Scientist: The target is large ribosomal subunit protein uL30, from the Terrabacteria group: MSETQAGTLRITLVRSTIGRPADQGRTVASLGLRKLHSSVERPDNPSIRGMVTKIRHLLEVEELPAVAQPKTKRGAKKTDGAVRSDA

The starting nanobody, numbered sequentially along its chain, is: QVQLQESGGGLVQAGGSLRLSCAASERDYIINEAGWFRQAPGREREFLAQIGWDPGSTYYAESVKDRTTISRDNAKNTVYLEMNNLNADDTGIYFCAAKIARPGDPDDDTEYWGQGTQVTVSS

This is the structural model for those sequences.
Amino acid sequence: MSETQAGTLRITLVRSTIGRPADQGRTVASLGLRKLHSSVERPDNPSIRGMVTKIRHLLEVEELPAVAQPKTKRGAKKTDGAVRSDA
Amino acid sequence: QVQLQESGGGLVQAGGSLRLSCAASERDYIINEAGWFRQAPGREREFLAQIGWDPGSTYYAESVKDRTTISRDNAKNTVYLEMNNLNADDTGIYFCAAKIARPGDPDDDTEYWGQGTQVTVSS
Repeated sequence: MSETQAGTLRITLVRSTIGRPADQGRTVASLGLRKLHSSVERPDNPSIRGMVTKIRHLLEVEELPAVAQPKTKRGAKKTDGAVRSDA
Repeated sequence: QVQLQESGGGLVQAGGSLRLSCAASERDYIINEAGWFRQAPGREREFLAQIGWDPGSTYYAESVKDRTTISRDNAKNTVYLEMNNLNADDTGIYFCAAKIARPGDPDDDTEYWGQGTQVTVSS
């Protein structure tokens, strides 16, 4: 898996959910958007894109370039073995 | 218990303007966002404009954006709609709706609707 290829979507809620079918409000909440004009950053993948497409009329979406994400170890124990060449 | 109350409706001449107000009954409750809608006889309710907590965070329906302004006065806990150059198609019941939170819990809001105010445009 290459973390440097992962794209990110910045998703901003620009239309209110007031007066809309409840399933649209649930999709907004599933993306993590809680208030009008709030933004979240989510991975650019088919699941996120599907939710965005369903409610695209409520959103502004910015595609962010992939940011290099070093392969990091996890938790108190340490990595899956590989760390970036630095260290 | 909080309620929304619209005012400023009534009879308006074609080519004239309307200015509606929408006030929350409890001044210490927080209007996180609000919108204006209208419903003409025999038609579905139509979105007109919305505003967030930041007064500059506005959005308008394309059909009315060139003649419509939504604003808010947080000191009065009131949201306004101004619409110019009215015509007969603007006749209908205008509704205010808002997401309102209790003073101690600003992130937990609920959607409220006013009873509506009639606007009639005479030709």

Colleague: All structures and binding effects here come from computation, not measurement.

Scientist: The first trial is E33V/G52Y/Y59N/P106E. Binder E33 hydrogen-bonds to target S16 and rests on target L36, which binder G52 grazes. Binder Y59 lies against target R15, and the backbone of binder P106 hydrogen-bonds to target K35. Is this an upgrade over the starting design?

Colleague: No, it's a large predicted downgrade. No reliable pose emerges, so the blame can't be divided among the edits.

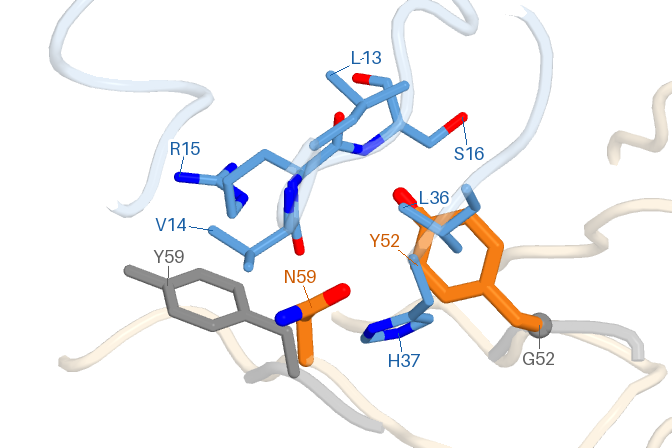
Y59N and G52Y overlaid on the earlier pose near target R15 and L36, with old side chains gray, new ones orange and target residues blue. Only one of the repeated predictions is pictured each time, with dashes for its possible hydrogen bonds; the description keeps to bonds found in a majority of the models.

Scientist: Does Y59Q alone, replacing the CDR2 ring against target R15, reduce binding?

Colleague: Yes, it reduces predicted binding, and the pose is uncertain. A flat aromatic ring probably supports arginine better than a flexible glutamine does.

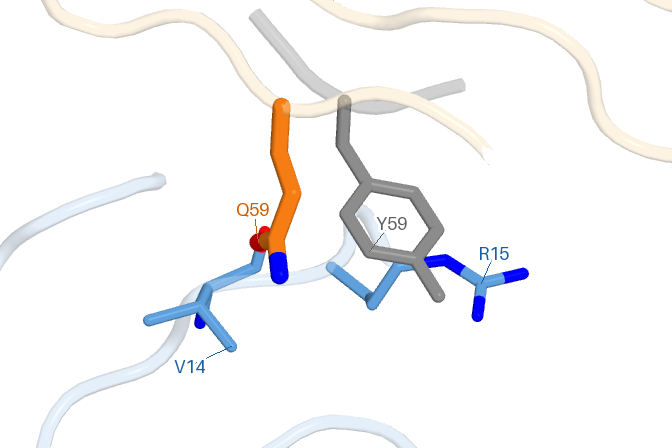
Y59Q beside target V14 and R15.

Scientist: In the binder's CDR3, D109 just brushes target K35. If we make D109N, do we lose affinity?

Colleague: No, we gain predicted affinity, and the edit is carried forward. N109 hydrogen-bonds to the backbone of target R34, and binder E33 to that of target L36, although binder D107 loses its salt bridge with target K35. Asparagine can donate a hydrogen bond where aspartate cannot, which may explain the gain.

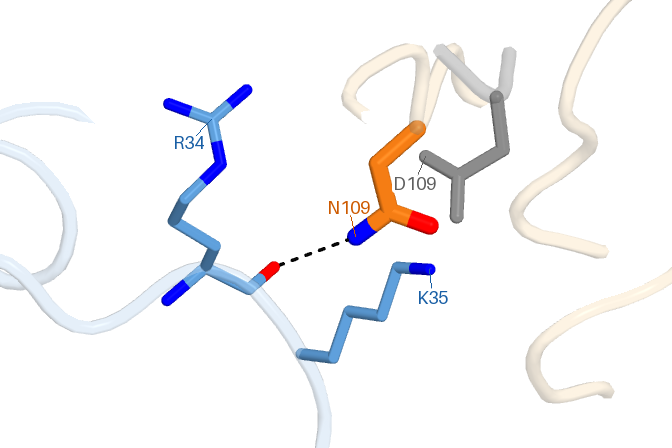
D109N beside target R34 and K35.

Scientist: Consider P55G/S57D/A101S/N109E. Binder P55 and A101 have no lasting contacts, S57 grazes target H37, and binder N109 holds the backbone of target R34. Does this raise, lower or preserve binding?

Colleague: It lowers predicted binding. Binder D57 settles against target H37 and binder Q50 against target L36, but binder E109 has no stable contact and P106 loses its bond to target K35. The lost hydrogen bonds may outweigh the added packing.

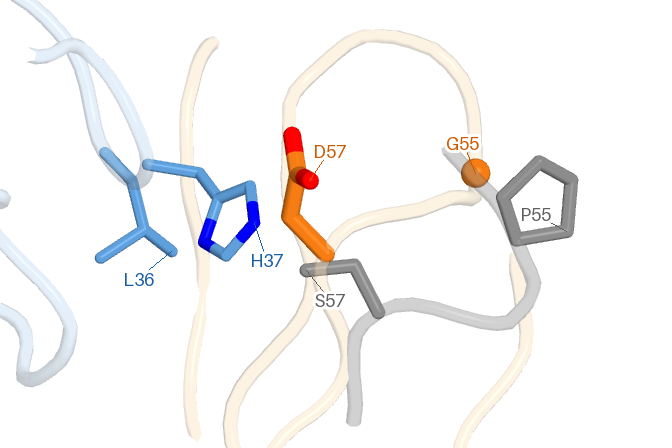
S57D and P55G near target L36 and H37.

Scientist: Is S57R, at the serine grazing target H37, an upgrade over the best design so far?

Colleague: Yes, it's a predicted upgrade, and it stays. R57 lies against target H37, probably because its longer side chain spans a gap that serine hardly crosses.

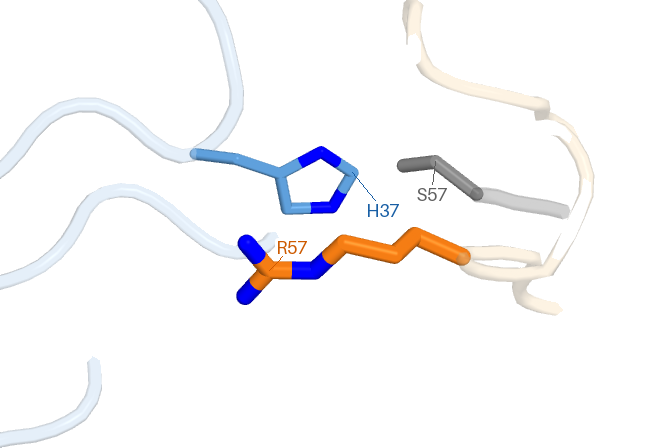
S57R beside target H37.

Scientist: Binder G52, in CDR2, lightly touches target L36 and H37. Does G52S reduce binding?

Colleague: Yes, predicted binding drops sharply. S52 rests on target L36, and binder E33 gains contact with target I18. Those contacts don't explain the loss; perhaps this setting favors glycine's small size or backbone freedom.

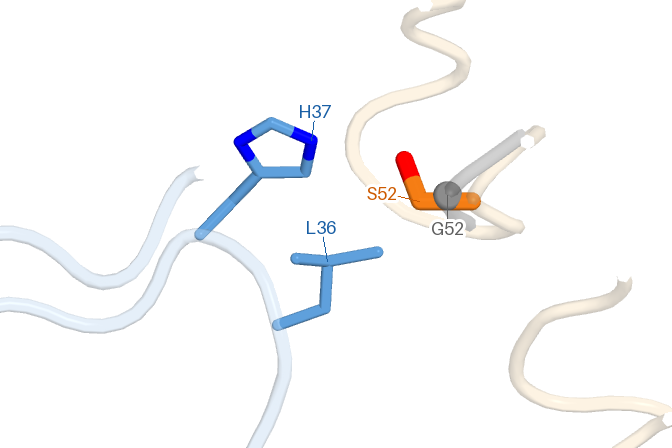
G52S beside target L36 and H37.

Scientist: If we make N109W, replacing the amide bonded to the backbone of target R34, do we lose affinity?

Colleague: Yes, modelled affinity falls steeply. W109 leans on target K35, while binder N32 loses its contact with that lysine. Bulk seems a poor substitute for the backbone hydrogen bond.

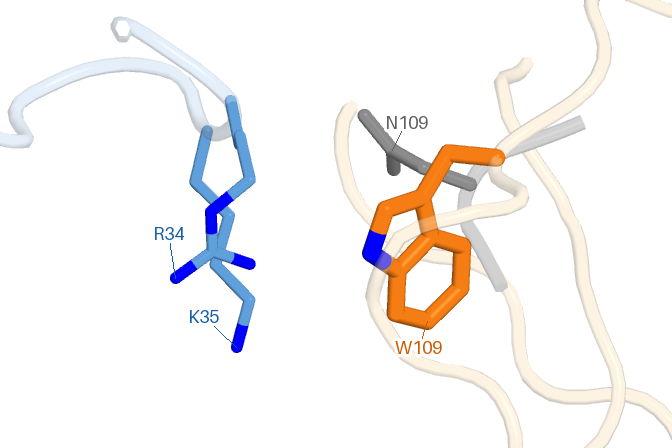
N109W beside target R34 and K35.

Scientist: Consider A34W/Q50E/G52S/G56L. Binder A34 brushes target I18. Binder Q50 hydrogen-bonds to the backbone of target V14 and S16 and contacts target R15. Binder G52 grazes target L36 and H37, while binder G56 has no steady partner. What happens to binding?

Colleague: Predicted binding rises, and all four edits are kept. E50 forms a salt bridge with target R15 and lies against target S16, keeping that backbone bond. Binder S52 meets target L36, and binder P55 meets target H37. Binder E33 trades its bond to the backbone of target L36 for packing against target S16. Binder W34 still only brushes target I18, and binder L56 finds no partner.

The new charge pair is a plausible cause, but no edit is isolated. G52S was harmful alone, so its neighbors may either accommodate it or outweigh its cost.

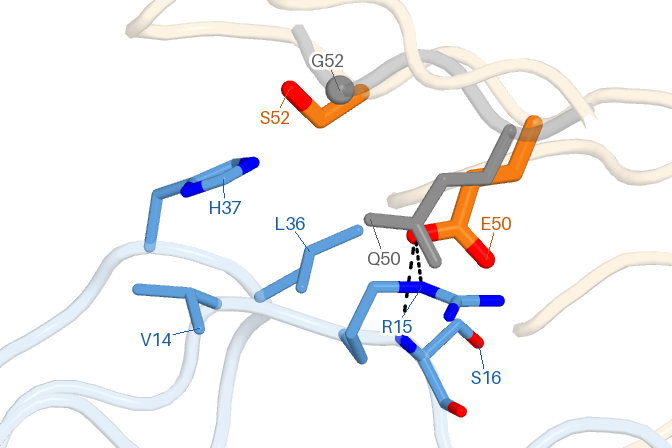
Q50E and G52S near target R15, S16, L36 and H37.

Scientist: Binder P55 and R57 now rest on target H37, binder N109 bonds to target R34, and binder T110 makes no lasting contact. Is P55G/R57S/N109D/T110Y an upgrade over the best design so far?

Colleague: No, it's a large predicted downgrade, with no dependable pose. It reverses two edits that each helped alone, which probably contributes.

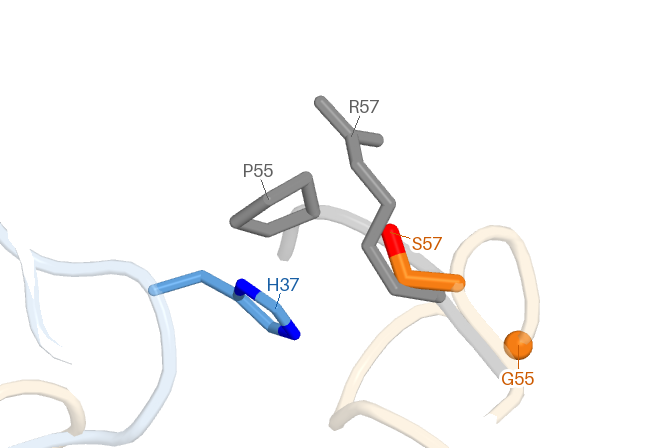
R57S and P55G overlaid on the earlier pose near target H37.

Scientist: E50K/P55S/R57Y/Y59M changes CDR2, where E50 and Y59 engage target R15, and binder P55 and R57 contact target H37. Does it reduce binding?

Colleague: Yes, computed binding falls greatly, and the binder can't be placed with confidence. Lysine at 50 might repel target R15, though the other edits could also matter.

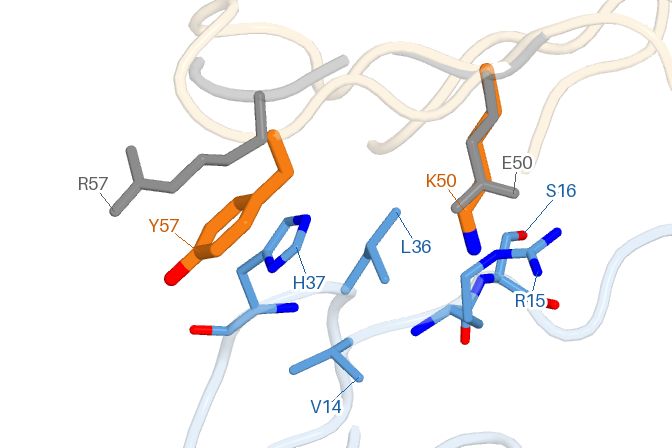
E50K and R57Y overlaid on the earlier pose near target R15, S16 and H37.

Scientist: If we make just R57D, replacing the arginine against target H37, do we lose affinity?

Colleague: Yes, predicted affinity falls a long way. D57 still contacts target H37 and even hydrogen-bonds to it, while binder E33 loses its packing against target S16. The contacts hardly explain so large a drop; arginine's length or charge may suit this spot better.

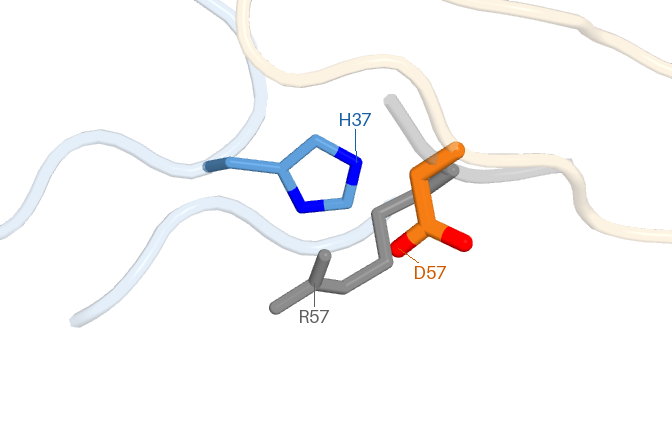
R57D beside target H37.

Scientist: Consider E33R/E50Q/D107S/E111L. Binder E33 and E50 hold target S16, with E50 also paired to target R15. Binder D107 grazes target R34, and binder E111 contacts target I18 and bonds to the backbone of target G19. Does binding rise, fall or hold?

Colleague: It's predicted to fall sharply, and the pose changes. Binder R33, Q50 and S107 hydrogen-bond to target A6, T4 and R42 respectively, while binder L111 has no stable contact. Removing so much negative charge probably spoils the match to the original, positively charged site.

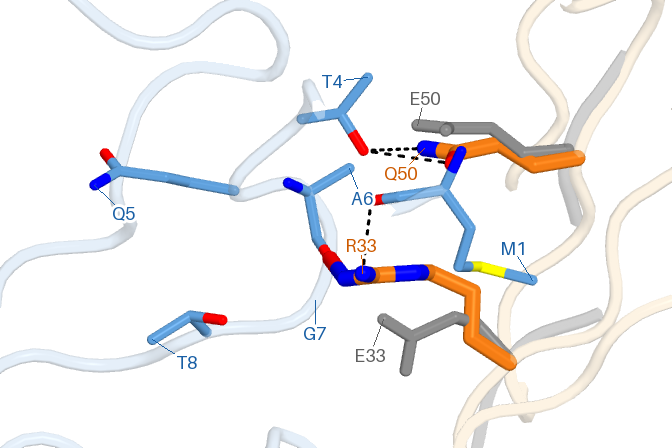
E33R and E50Q near target T4 and A6, with the old binder overlaid on the new pose.

Scientist: Binder W34 brushes target I18, binder E50 pairs with target R15, binder S52 rests on target L36, and binder R102 has no steady partner. Is W34A/E50Q/S52G/R102P an upgrade?

Colleague: No, it's a predicted downgrade. Binder Q50 and E33 regain their bonds to the backbone of target V14 and L36 respectively. However, the salt bridge goes, as does close packing by binder positions 52 and 55. Together those contacts seem worth more, although the new CDR3 proline could also cost something.

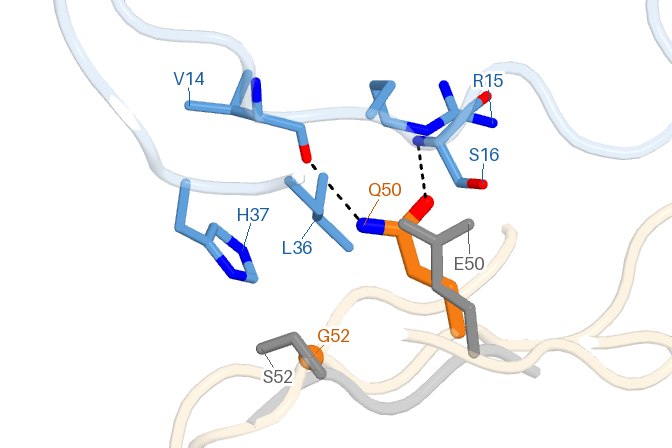
E50Q and S52G near target V14, R15, S16 and L36.

Scientist: Binder K99 hydrogen-bonds to target T17 and lies along target I18. Does E50Q/R57Q/Y59Q/K99I, which also replaces partners of target R15 and H37, reduce binding?

Colleague: Yes, it greatly reduces expected binding, leaving no trustworthy pose. Y59Q already hurt alone, so this doesn't establish how much K99 matters.

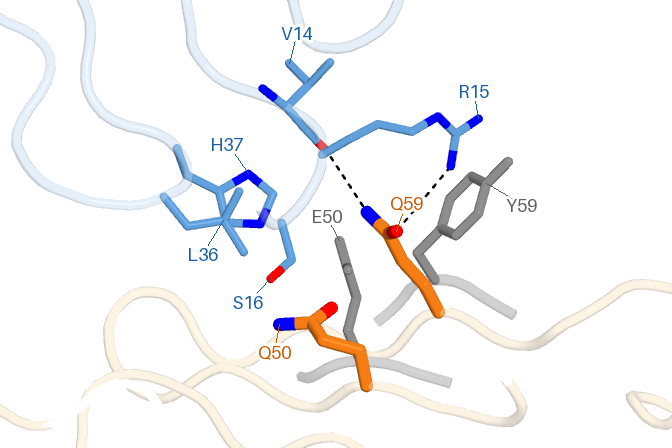
E50Q and Y59Q near target V14, R15 and S16.

Scientist: Binder A97, at the base of CDR3, only skims target I18. If we make A97L, do we lose affinity?

Colleague: Yes, predicted affinity drops heavily. There is no reliable pose to inspect, but leucine may crowd the binder residues surrounding target I18.

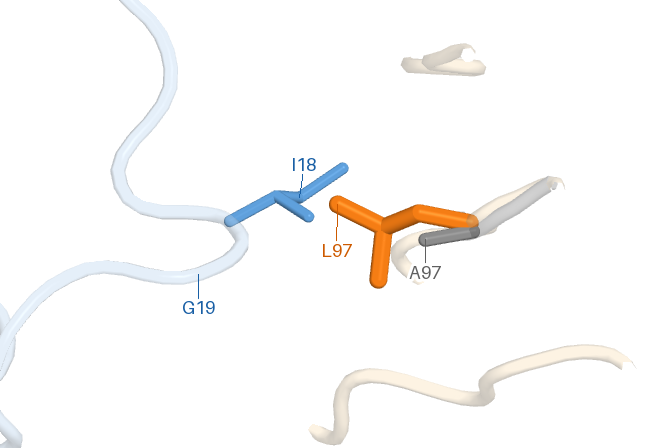
A97L overlaid on the earlier pose near target I18 and G19.

Scientist: Consider A98L, at the neighboring alanine, which also skims target I18. Does it raise, lower or preserve binding?

Colleague: It lowers predicted binding by a wide margin. L98 still scarcely reaches target I18. Binder D54 gains a salt bridge and a backbone hydrogen bond with target K35, but binder N109 loses its bond to target R34. The extra bulk may shift the loops.

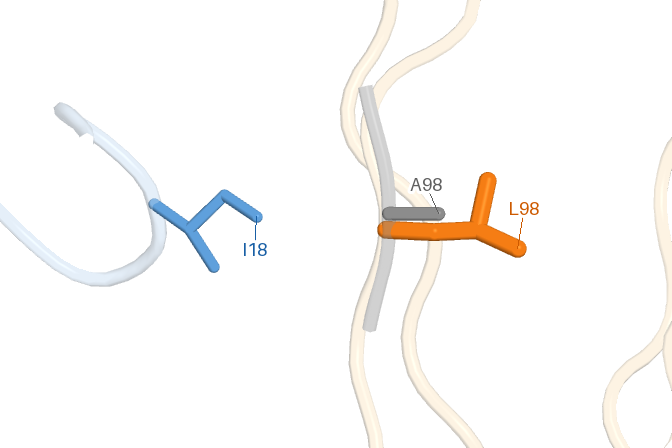
A98L beside target I18.

Scientist: Which design comes out best overall?

Colleague: The one carrying A34W/Q50E/G52S/G56L/S57R/D109N. It has a confidently modelled interface and is predicted to bind far better than the start: QVQLQESGGGLVQAGGSLRLSCAASERDYIINEWGWFRQAPGREREFLAEISWDPLRTYYAESVKDRTTISRDNAKNTVYLEMNNLNADDTGIYFCAAKIARPGDPDDNTEYWGQGTQVTVSS

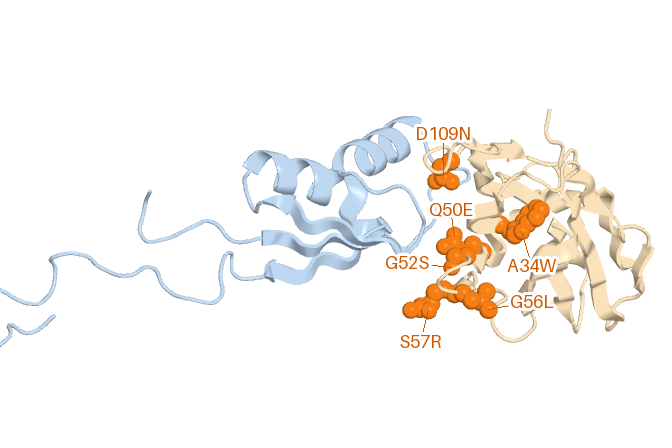
The final complex, with the target pale blue, the binder pale orange and side chains that differ from the start as orange spheres.

Scientist: So what does this target want from a binder?

Colleague: The predictions favor a small amide at binder position 109 for the backbone of target R34, a long arginine at 57 against target H37, and an aromatic ring at 59 against target R15. Single edits support each. They also favor an acid at binder position 50 facing that arginine, though this evidence comes only from combined edits.

The rest of the modelled interface is less directly tested. Binder E33, K99 and E111 supply hydrogen bonds to target S16, T17 and G19 respectively. Among the binder's framework aromatics, F37 and W113 cover target I18, and F47 meets target R15.

The predictions argue against leucine at binder positions 97 and 98, aspartate at 57, acids or tryptophan at 109, and stripping several acids from the interface. Serine at 52 is favored only alongside its accompanying edits, and an added contact alone does not guarantee better predicted binding.